Engineer: The target is a bacterial DUF4198 domain-containing protein.

Target sequence: MKKVLLTGLCVFAGVALSAHDMFLKLETFFLKPHSPITVSLFNGTFDKSENVITRDRMVEVSIVGPQTGRVHPDTSQWRESGNTTWLDFKTGEEGTYVLGVSTKPKMIELAAKDFNDYLEHDGVLDVLAARKESNEPDKAVREMYSKHVKTIFQVGEKRSGAFKERLNYPIEIVPLQNPYTLKPGGLLEVLVLRDGNPVSNQLVYASYEGYHQHADTSGHVEAVKTRTDENGLAQIKLSQAGKWYLRLIHMVPSNKDGVDYESNWTTLTFEIKAAARK

Starting binder: DPDLDISIEDFRALPPEERAEFAERYGERALAIVERLVAAAGNFSELGFNADGSLPEDDDPDYTLHRRRDPSDPDGAYYYTLYADGSRIRLRA

Here is the predicted structure of the unmutated complex.
């Protein structure tokens, strides 16, 4: 088992080219009320978890449903199996639920070339452009990063408002429509918040499980690439049924000693039901 | 593009039968929200929008009202988007 994840271990080939986002994922996002379910926490890609995220890395875990209040799952509800972390949870009343996980900051150090390659592959293109324009020195780069992720799932047929609940994470994607009212071809609008404030001109990516692309040797792409507008809003065309994710990395230069950049990574997951026909 | 794009003034001028058609298409709750906007026209502080454009007391599962600055308007006019059960309705101040 590798103990090193997005860390200062200097095995640079492949690591700099791999996305290590965090995703909350369900086998199905359409659940029965009062039923045991399991939520997976992936660390890697939306299709494969590469490493576990241990509970001690989590600073906040919340579930919000149609009932009042924000519920914090007990530590005994978490388990690890293979490369995946799991939350065991019993659903309540019918409604739309949100589950969020926020993690502690971590430091990583990369050679300048590996850092620039990571920015390109993971879509931190504004920082990459700024580094190229300013001719940043060829020296190791220290990044302090943390990950803050949410999933929205539907219990039964009744809809409820938890999808738009603000968990007040350092970076957060908040949908303005209940995803479970949308169909393939629909348009989802989301608000991107940094410490509760709208973030304009932020690159936002979205894709779905099983998206295939024939990229040349130079990169990877998602099905949707867009930016937030002056109000912090991004529009995502949901072209397919299936399990969707939105993702972004908000990165800025740091004023802290020994830290060159601070970043906050976020994902939002949900499922779009196929249209009923035939 | 929104499913409906109308000024608050033009909405106020709609005859009762067209308001009934609006309610049939988008729901009675959507009509109630828009009528609240119409009633507050010229005094938007009474609605209590947060700085991020959200409305803090809205717990309706299928209806979200969000205020936005129009970046194309040099006077800084707002518009409002009502998300109503899968539809998007733009209301221009």
């Amino acid at each position: 088992m590798k103990k090193v994840l997005l860390t200062g271990l200097c095995v640079f080939a492949g690591v700099a080219l791999s996305a290590h986002d965090m995703f909350l994922k369900l086998e199905t996002f359409f659940l029965k009320p009062h039923s045991p379910i399991t939520v997976s926490l992936f660390n890697g890609t939306f299709d494969k978890s590469e490493n576990v995220i241990t509970r001690d890395r989590m600073v906040e875990v919340s579930i919000v449903g149609p009932q009042t209040g924000r519920v914090h799952p007990d530590t005994s509800q978490w388990r690890e199996s293979g490369n995946t972390t799991w939350l065991d949870f019993k659903t309540g009343e019918e409604g739309t639920y949100v589950l969020g996980v926020s993690t502690k900051p971590k430091m990583i150090e990369l050679a300048a070339k590996d850092f620039n390659d990571y920015l390109e592959h993971d879509g931190v293109l504004d920082v990459l452009a700024a580094r190229k324009e300013s001719n940043e020195p060829d020296k190791a780069v220290r990044e302090m990063y943390s990950k803050h992720v949410k999933t929205i799932f539907q219990v039964g047929e009744k809809r409820s408002g938890a999808f738009k609940e603000r968990l007040n994470y350092p970076i957060e994607i908040v949908p303005l429509q209940n995803p479970y009212t949308l169909k393939p071809g629909g348009l989802l609008e989301v608000l991107v918040l940094r410490d509760g404030n709208p973030v304009s001109n932020q690159l936002v990516y979205a894709s779905y499980e099983g998206y295939h692309q024939h990229a040349d040797t130079s990169g990877h792409v998602e099905a949707v690439k867009t930016r937030t507008d002056e109000n912090g809003l991004a529009q995502i065309k949901l072209s397919q049924a299936g399990k969707w994710y939105l993702r972004l990395i908000h990165m800025v230069p740091s004023n802290k000693d020994g830290v060159d950049y601070e970043s906050n990574w976020t994902t939002l997951t949900f499922e779009i039901k196929a249209a009923a026909r035939k | 593009d929104p499913d409906l794009d109308i000024s608050i003034e033009d909405f106020r001028a709609l005859p009762p039968e067209e308001r009934a058609e609006f309610a049939e298409r988008y729901g009675e709750r959507a009509l109630a929200i828009v009528e609240r906007l119409v009633a507050a026209a010229g005094n938007f502080s009474e609605l209590g929008f947060n700085a991020d454009g959200s409305l803090p007391e809205d717990d309706d599962p299928d209806y979200t009202l969000h205020r936005r600055r129009d970046p194309s308007d040099p006077d800084g006019a707002y518009y409002y988007t009502l998300y109503a059960d899968g539809s998007r309705i733009r209301l221009r101040a």

All structures and binding outcomes here are computed predictions, not measurements.

What does the binder swap R68→P do?

Analyst: The modelled interface deteriorates sharply. R68, on the binder's second strand, forms a salt bridge with target E189 and rests against target L233. With proline, no reliable pose emerges. Proline removes the charge and may also distort the strand.

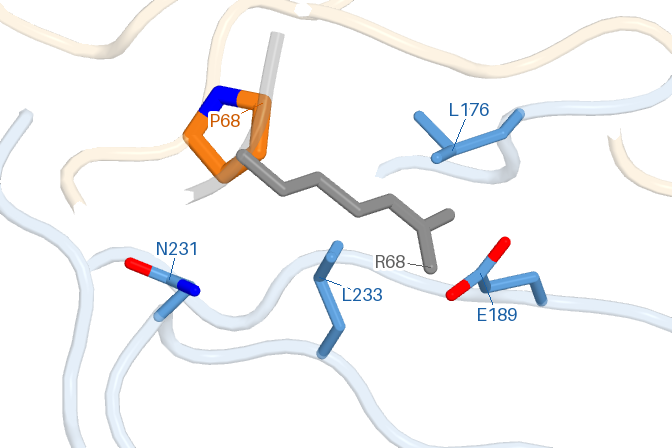
R68→P, with the old side chain in gray, the new one in orange, and target L176, E189, N231 and L233 in blue. Here and below, any dashes link polar atoms that lie close in one sampled model; a bond that most other predictions lack is treated as absent in the text.

Engineer: What about D62→G, in a binder loop?

Analyst: It scores far below the start. The aspartate only grazes target R159 and T181, so its contacts hardly explain why the variant cannot be placed with confidence. Glycine may loosen the loop, or the negative charge near R159 may matter.

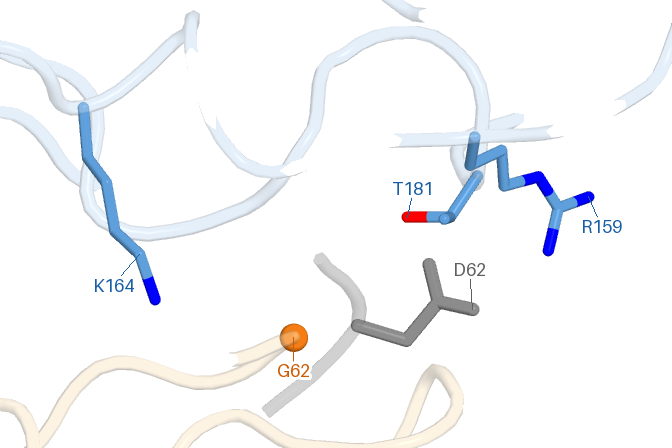
D62→G laid onto the earlier pose, with target R159, K164 and T181.

Engineer: And R19→K, in the binder's second helix?

Analyst: Predicted affinity increases, and this becomes the working design. Neither side chain makes steady contact with the target. Elsewhere, binder D59 gains a backbone hydrogen bond with target G161, and binder R68 settles against target N231, but how the swap would cause this is unclear.

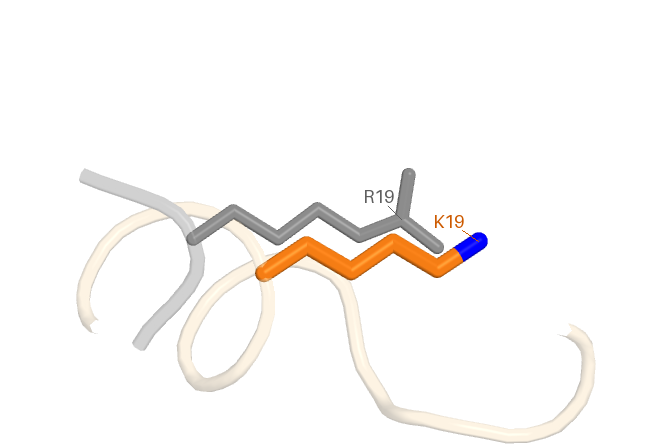
R19→K, with no target residue close enough to draw.

Engineer: How does R67→P + R68→H + D85→N + S87→N fare?

Analyst: The predicted effect is strongly negative, with no dependable pose. Binder R68 and D85 give up the charges that pair with target E189 and R159, respectively. Binder positions 67 and 87 have no steady contacts to lose, though proline could disturb the second strand. No single swap can be blamed.

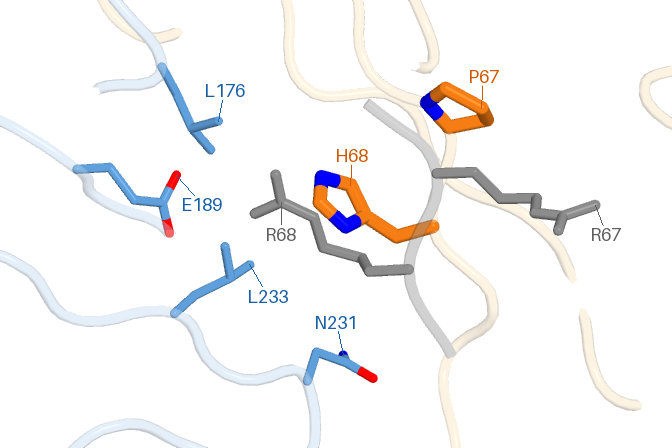
R68→H and R67→P, with target L176, E189, N231 and L233.

Engineer: The next step is R69→K, on the second strand.

Analyst: That is predicted to improve binding, so it joins R19→K in the working design. Both arginine and lysine hydrogen-bond to target N231 through the backbone, so that contact does not explain the gain. Farther along the strand, binder T64 picks up packing against target L176.

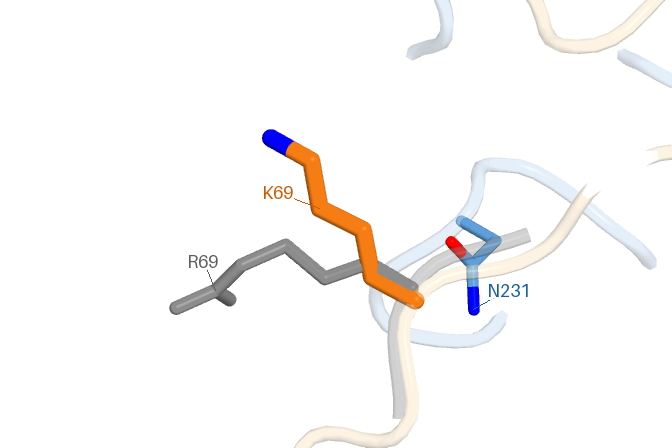
R69→K, with target N231.

Engineer: What happens with D52→T + D58→E + D62→A + T64→S?

Analyst: Predicted affinity decreases steeply, and the pose becomes uncertain. In the working design, binder D52, D58 and D62 form salt bridges with target R166, K164 and R159, respectively, while binder T64 hydrogen-bonds to target K164 and the backbone of L176. Removing two acids and reshaping the other side chains probably spoils the match to this basic patch.

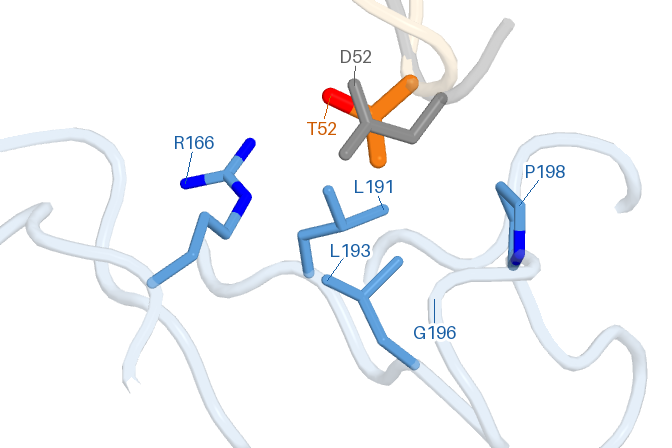
D52→T laid onto the earlier pose, with target R166, L191, L193, G196 and P198.

Engineer: And P61→Y + R68→M + Y83→F + R88→Y?

Analyst: This scores far below the working design and yields no trustworthy pose. Binder P61 normally lies against target R159 and S160, where tyrosine may fit poorly. Methionine cannot keep binder R68's salt bridge to target E189, and phenylalanine lacks the hydroxyl that lets binder Y83 hydrogen-bond to the same acid. Binder R88 has only marginal contacts. Leaving E189 without partners is one plausible cause.

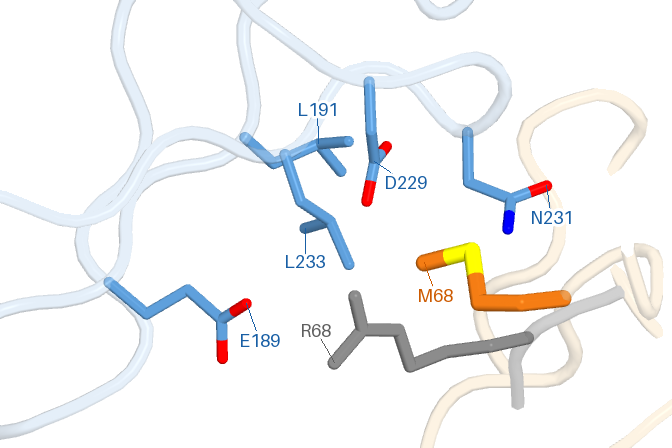
R68→M, with target E189, L191, D229, N231 and L233.

Engineer: What about E46→F + S54→D + P61→S + S72→N, all in binder loops?

Analyst: Together they are predicted to impair binding severely, leaving the binder's placement unresolved. Binder E46 and S72 have no steady target partners. Binder S54 hydrogen-bonds to target R166, and P61 sits against target R159 and S160. Aspartate might seem suited to an arginine neighbour, but its effect cannot be separated from the rest, including the loss of proline's rigidity.

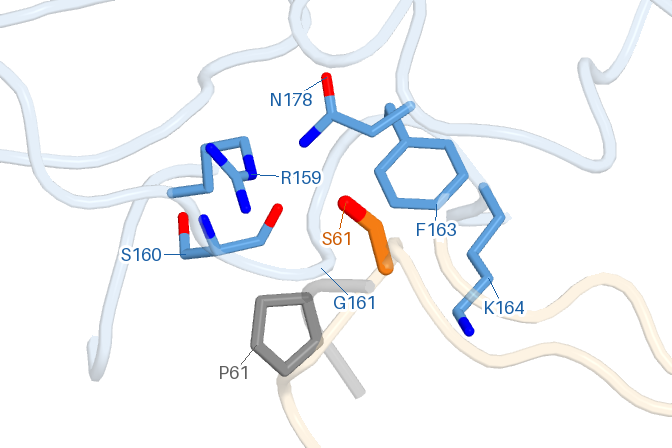
P61→S laid onto the earlier pose, with target R159, S160, G161, F163, K164 and N178.

Engineer: What does R88→A do, on the binder's fourth strand?

Analyst: The modelled interface deteriorates greatly. Arginine only brushes target L187, E189 and Q235, and alanine makes no steady contact. The drop is larger than such light contacts suggest, so side-chain reach or charge may count for more here than it appears to.

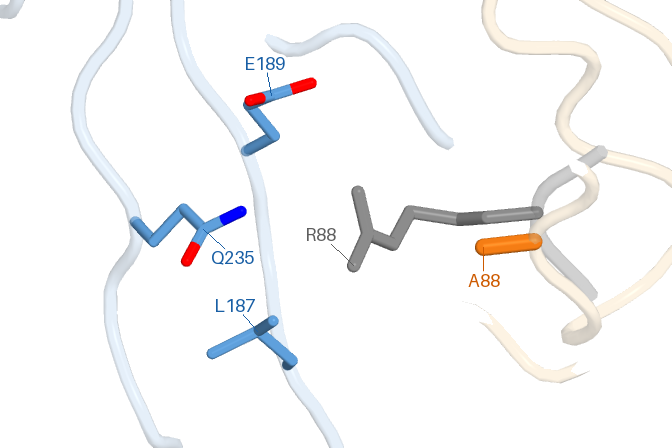
R88→A, with target L187, E189 and Q235.

Engineer: And R68→Q?

Analyst: Predicted affinity decreases sharply. Glutamine keeps neither the salt bridge to target E189 nor the packing against N231 and L233. The binder shifts, and its P61, T64 and H66 lose their packing against target R159, L176 and L233, respectively. Since glutamine is comfortable in strands, this suggests that the arginine side chain itself helps hold the pose.

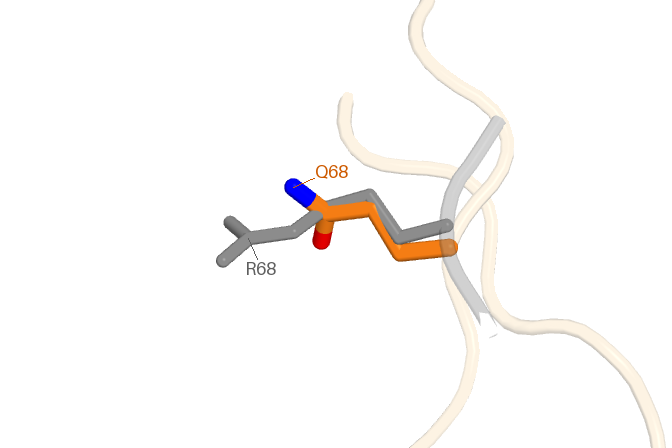
R68→Q, with the old binder laid onto the new pose and no target residue close enough to draw.

Engineer: How about S54→D + D58→Q + D60→E + R68→E?

Analyst: The predicted effect is heavily negative, and no convincing pose remains. Glutamate at binder position 68 would face the like charge of target E189, while D58→Q removes the acid paired with target K164. Binder S54 and D60 hydrogen-bond to target R166 and K164 in the working design, the latter through backbone, so several disruptions may add up.

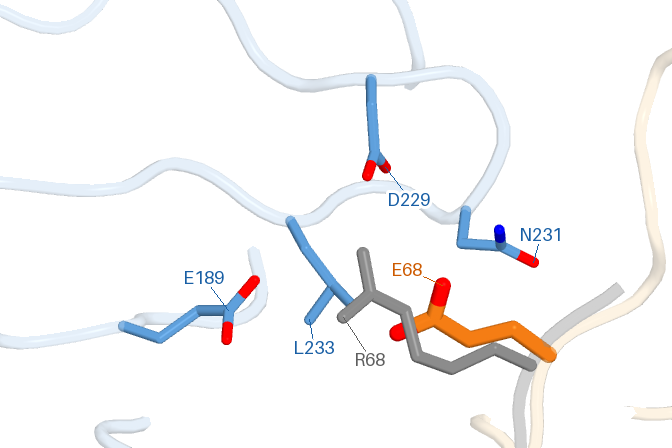
R68→E laid onto the earlier pose, with target E189, D229, N231 and L233.

Engineer: What comes of D58→E + D59→S + R68→M + K69→E?

Analyst: The variant scores far below the working design, without a reliable pose. It lengthens binder D58, which pairs with target K164, and replaces D59, which skims target G161 and K164. Methionine again cannot form the bridge to target E189. Binder K69 bonds to target N231 through the backbone, but an acid there may be unwelcome near target D229 and E230.

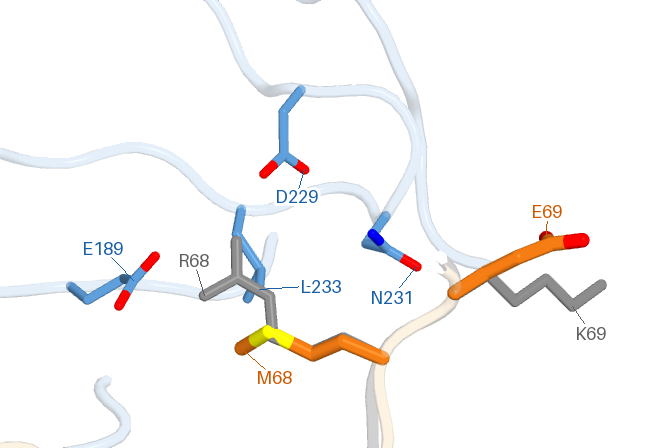
R68→M and K69→E laid onto the earlier pose, with target E189, D229, N231 and L233.

Engineer: The next step is E57→D + H66→Y + S87→N + R88→I.

Analyst: The modelled interface improves, and all four swaps enter the working design. Binder I88 nestles against target Q177 and L187, where a branched hydrophobic side chain plausibly fits better than arginine and offers more surface than alanine. Binder Y66 keeps histidine's contact with target L176 but not L233. Binder positions 57 and 87 still make no steady contact.

The pose also shifts. Binder G86 gains backbone hydrogen bonds to target Q177 and T181, and binder P61 meets target G161. Binder D52 loses its packing against target L191 and P198, as does binder D58 against target K164. The credit belongs to the combination.

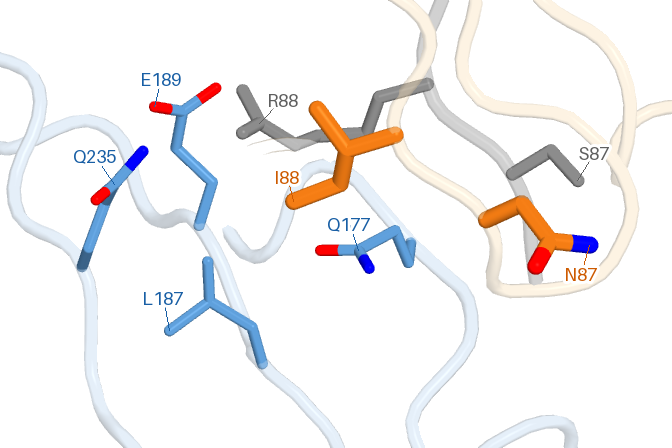
R88→I and S87→N, with target Q177, L187, E189 and Q235.

Engineer: What about D52→W, in a binder loop?

Analyst: It is predicted to impair binding. Aspartate forms a salt bridge with target R166, whereas tryptophan just leans against it. The larger surface apparently does not make up for the lost charge pair.

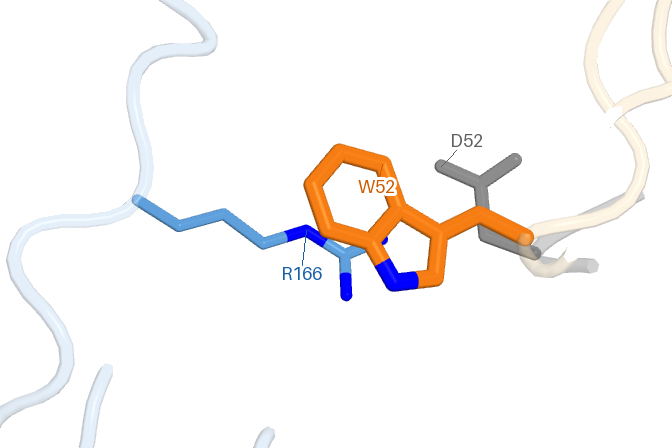
D52→W, with target R166.

Engineer: And R68→Y?

Analyst: Predicted affinity decreases greatly, with no dependable pose. In this working design, binder R68 lies against target L233 without the E189 salt bridge, so losing that bridge cannot be the explanation. A rigid ring may fit poorly, or positive charge may still help near the target's acids.

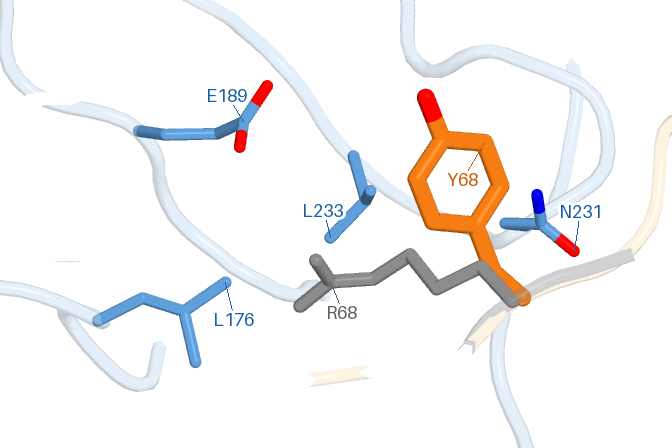
R68→Y laid onto the earlier pose, with target L176, E189, N231 and L233.

Engineer: Which design is best overall?

Analyst: The one carrying R19→K + E57→D + H66→Y + R69→K + S87→N + R88→I. It scores far above the start, and its interface is predicted with confidence.

Final binder: DPDLDISIEDFRALPPEEKAEFAERYGERALAIVERLVAAAGNFSELGFNADGSLPDDDDPDYTLYRRKDPSDPDGAYYYTLYADGNIIRLRA

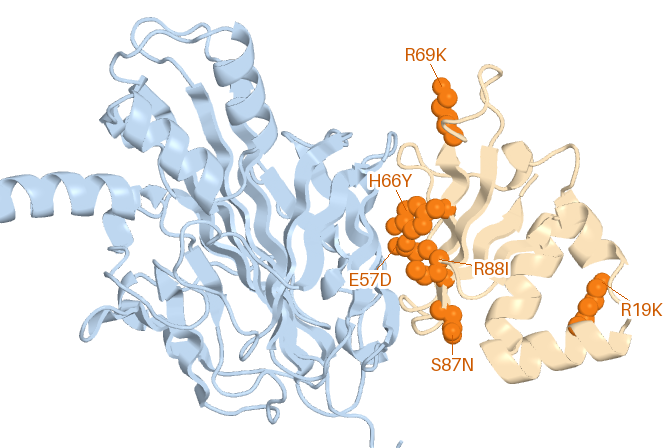
The final complex, with the target in pale blue, the binder in pale orange and side chains that differ from the start as orange spheres.

Engineer: What does this target want from a binder?

Analyst: The predictions favor acids facing its basic loop residues: binder D52 for target R166, and binder D62 and D85 for target R159. Nearby, binder P61 fits against target S160 and G161, and binder T64 hydrogen-bonds to target K164.

They also favor aromatic and hydrophobic packing, with binder Y66 and Y83 on target L176 and binder I88 on target Q177 and L187, although Y66 and I88 are never tested alone. Hydrogen bonds surround this patch, from binder Y83 to target E189, from the G86 backbone to target Q177 and T181, and from the K69 backbone to target N231.

Arginine at binder position 68 is the clearest preference, since every variant replacing it scores far lower. The predictions also argue against glycine at binder position 62, alanine at 88, and trading the charge at 52 for bulk.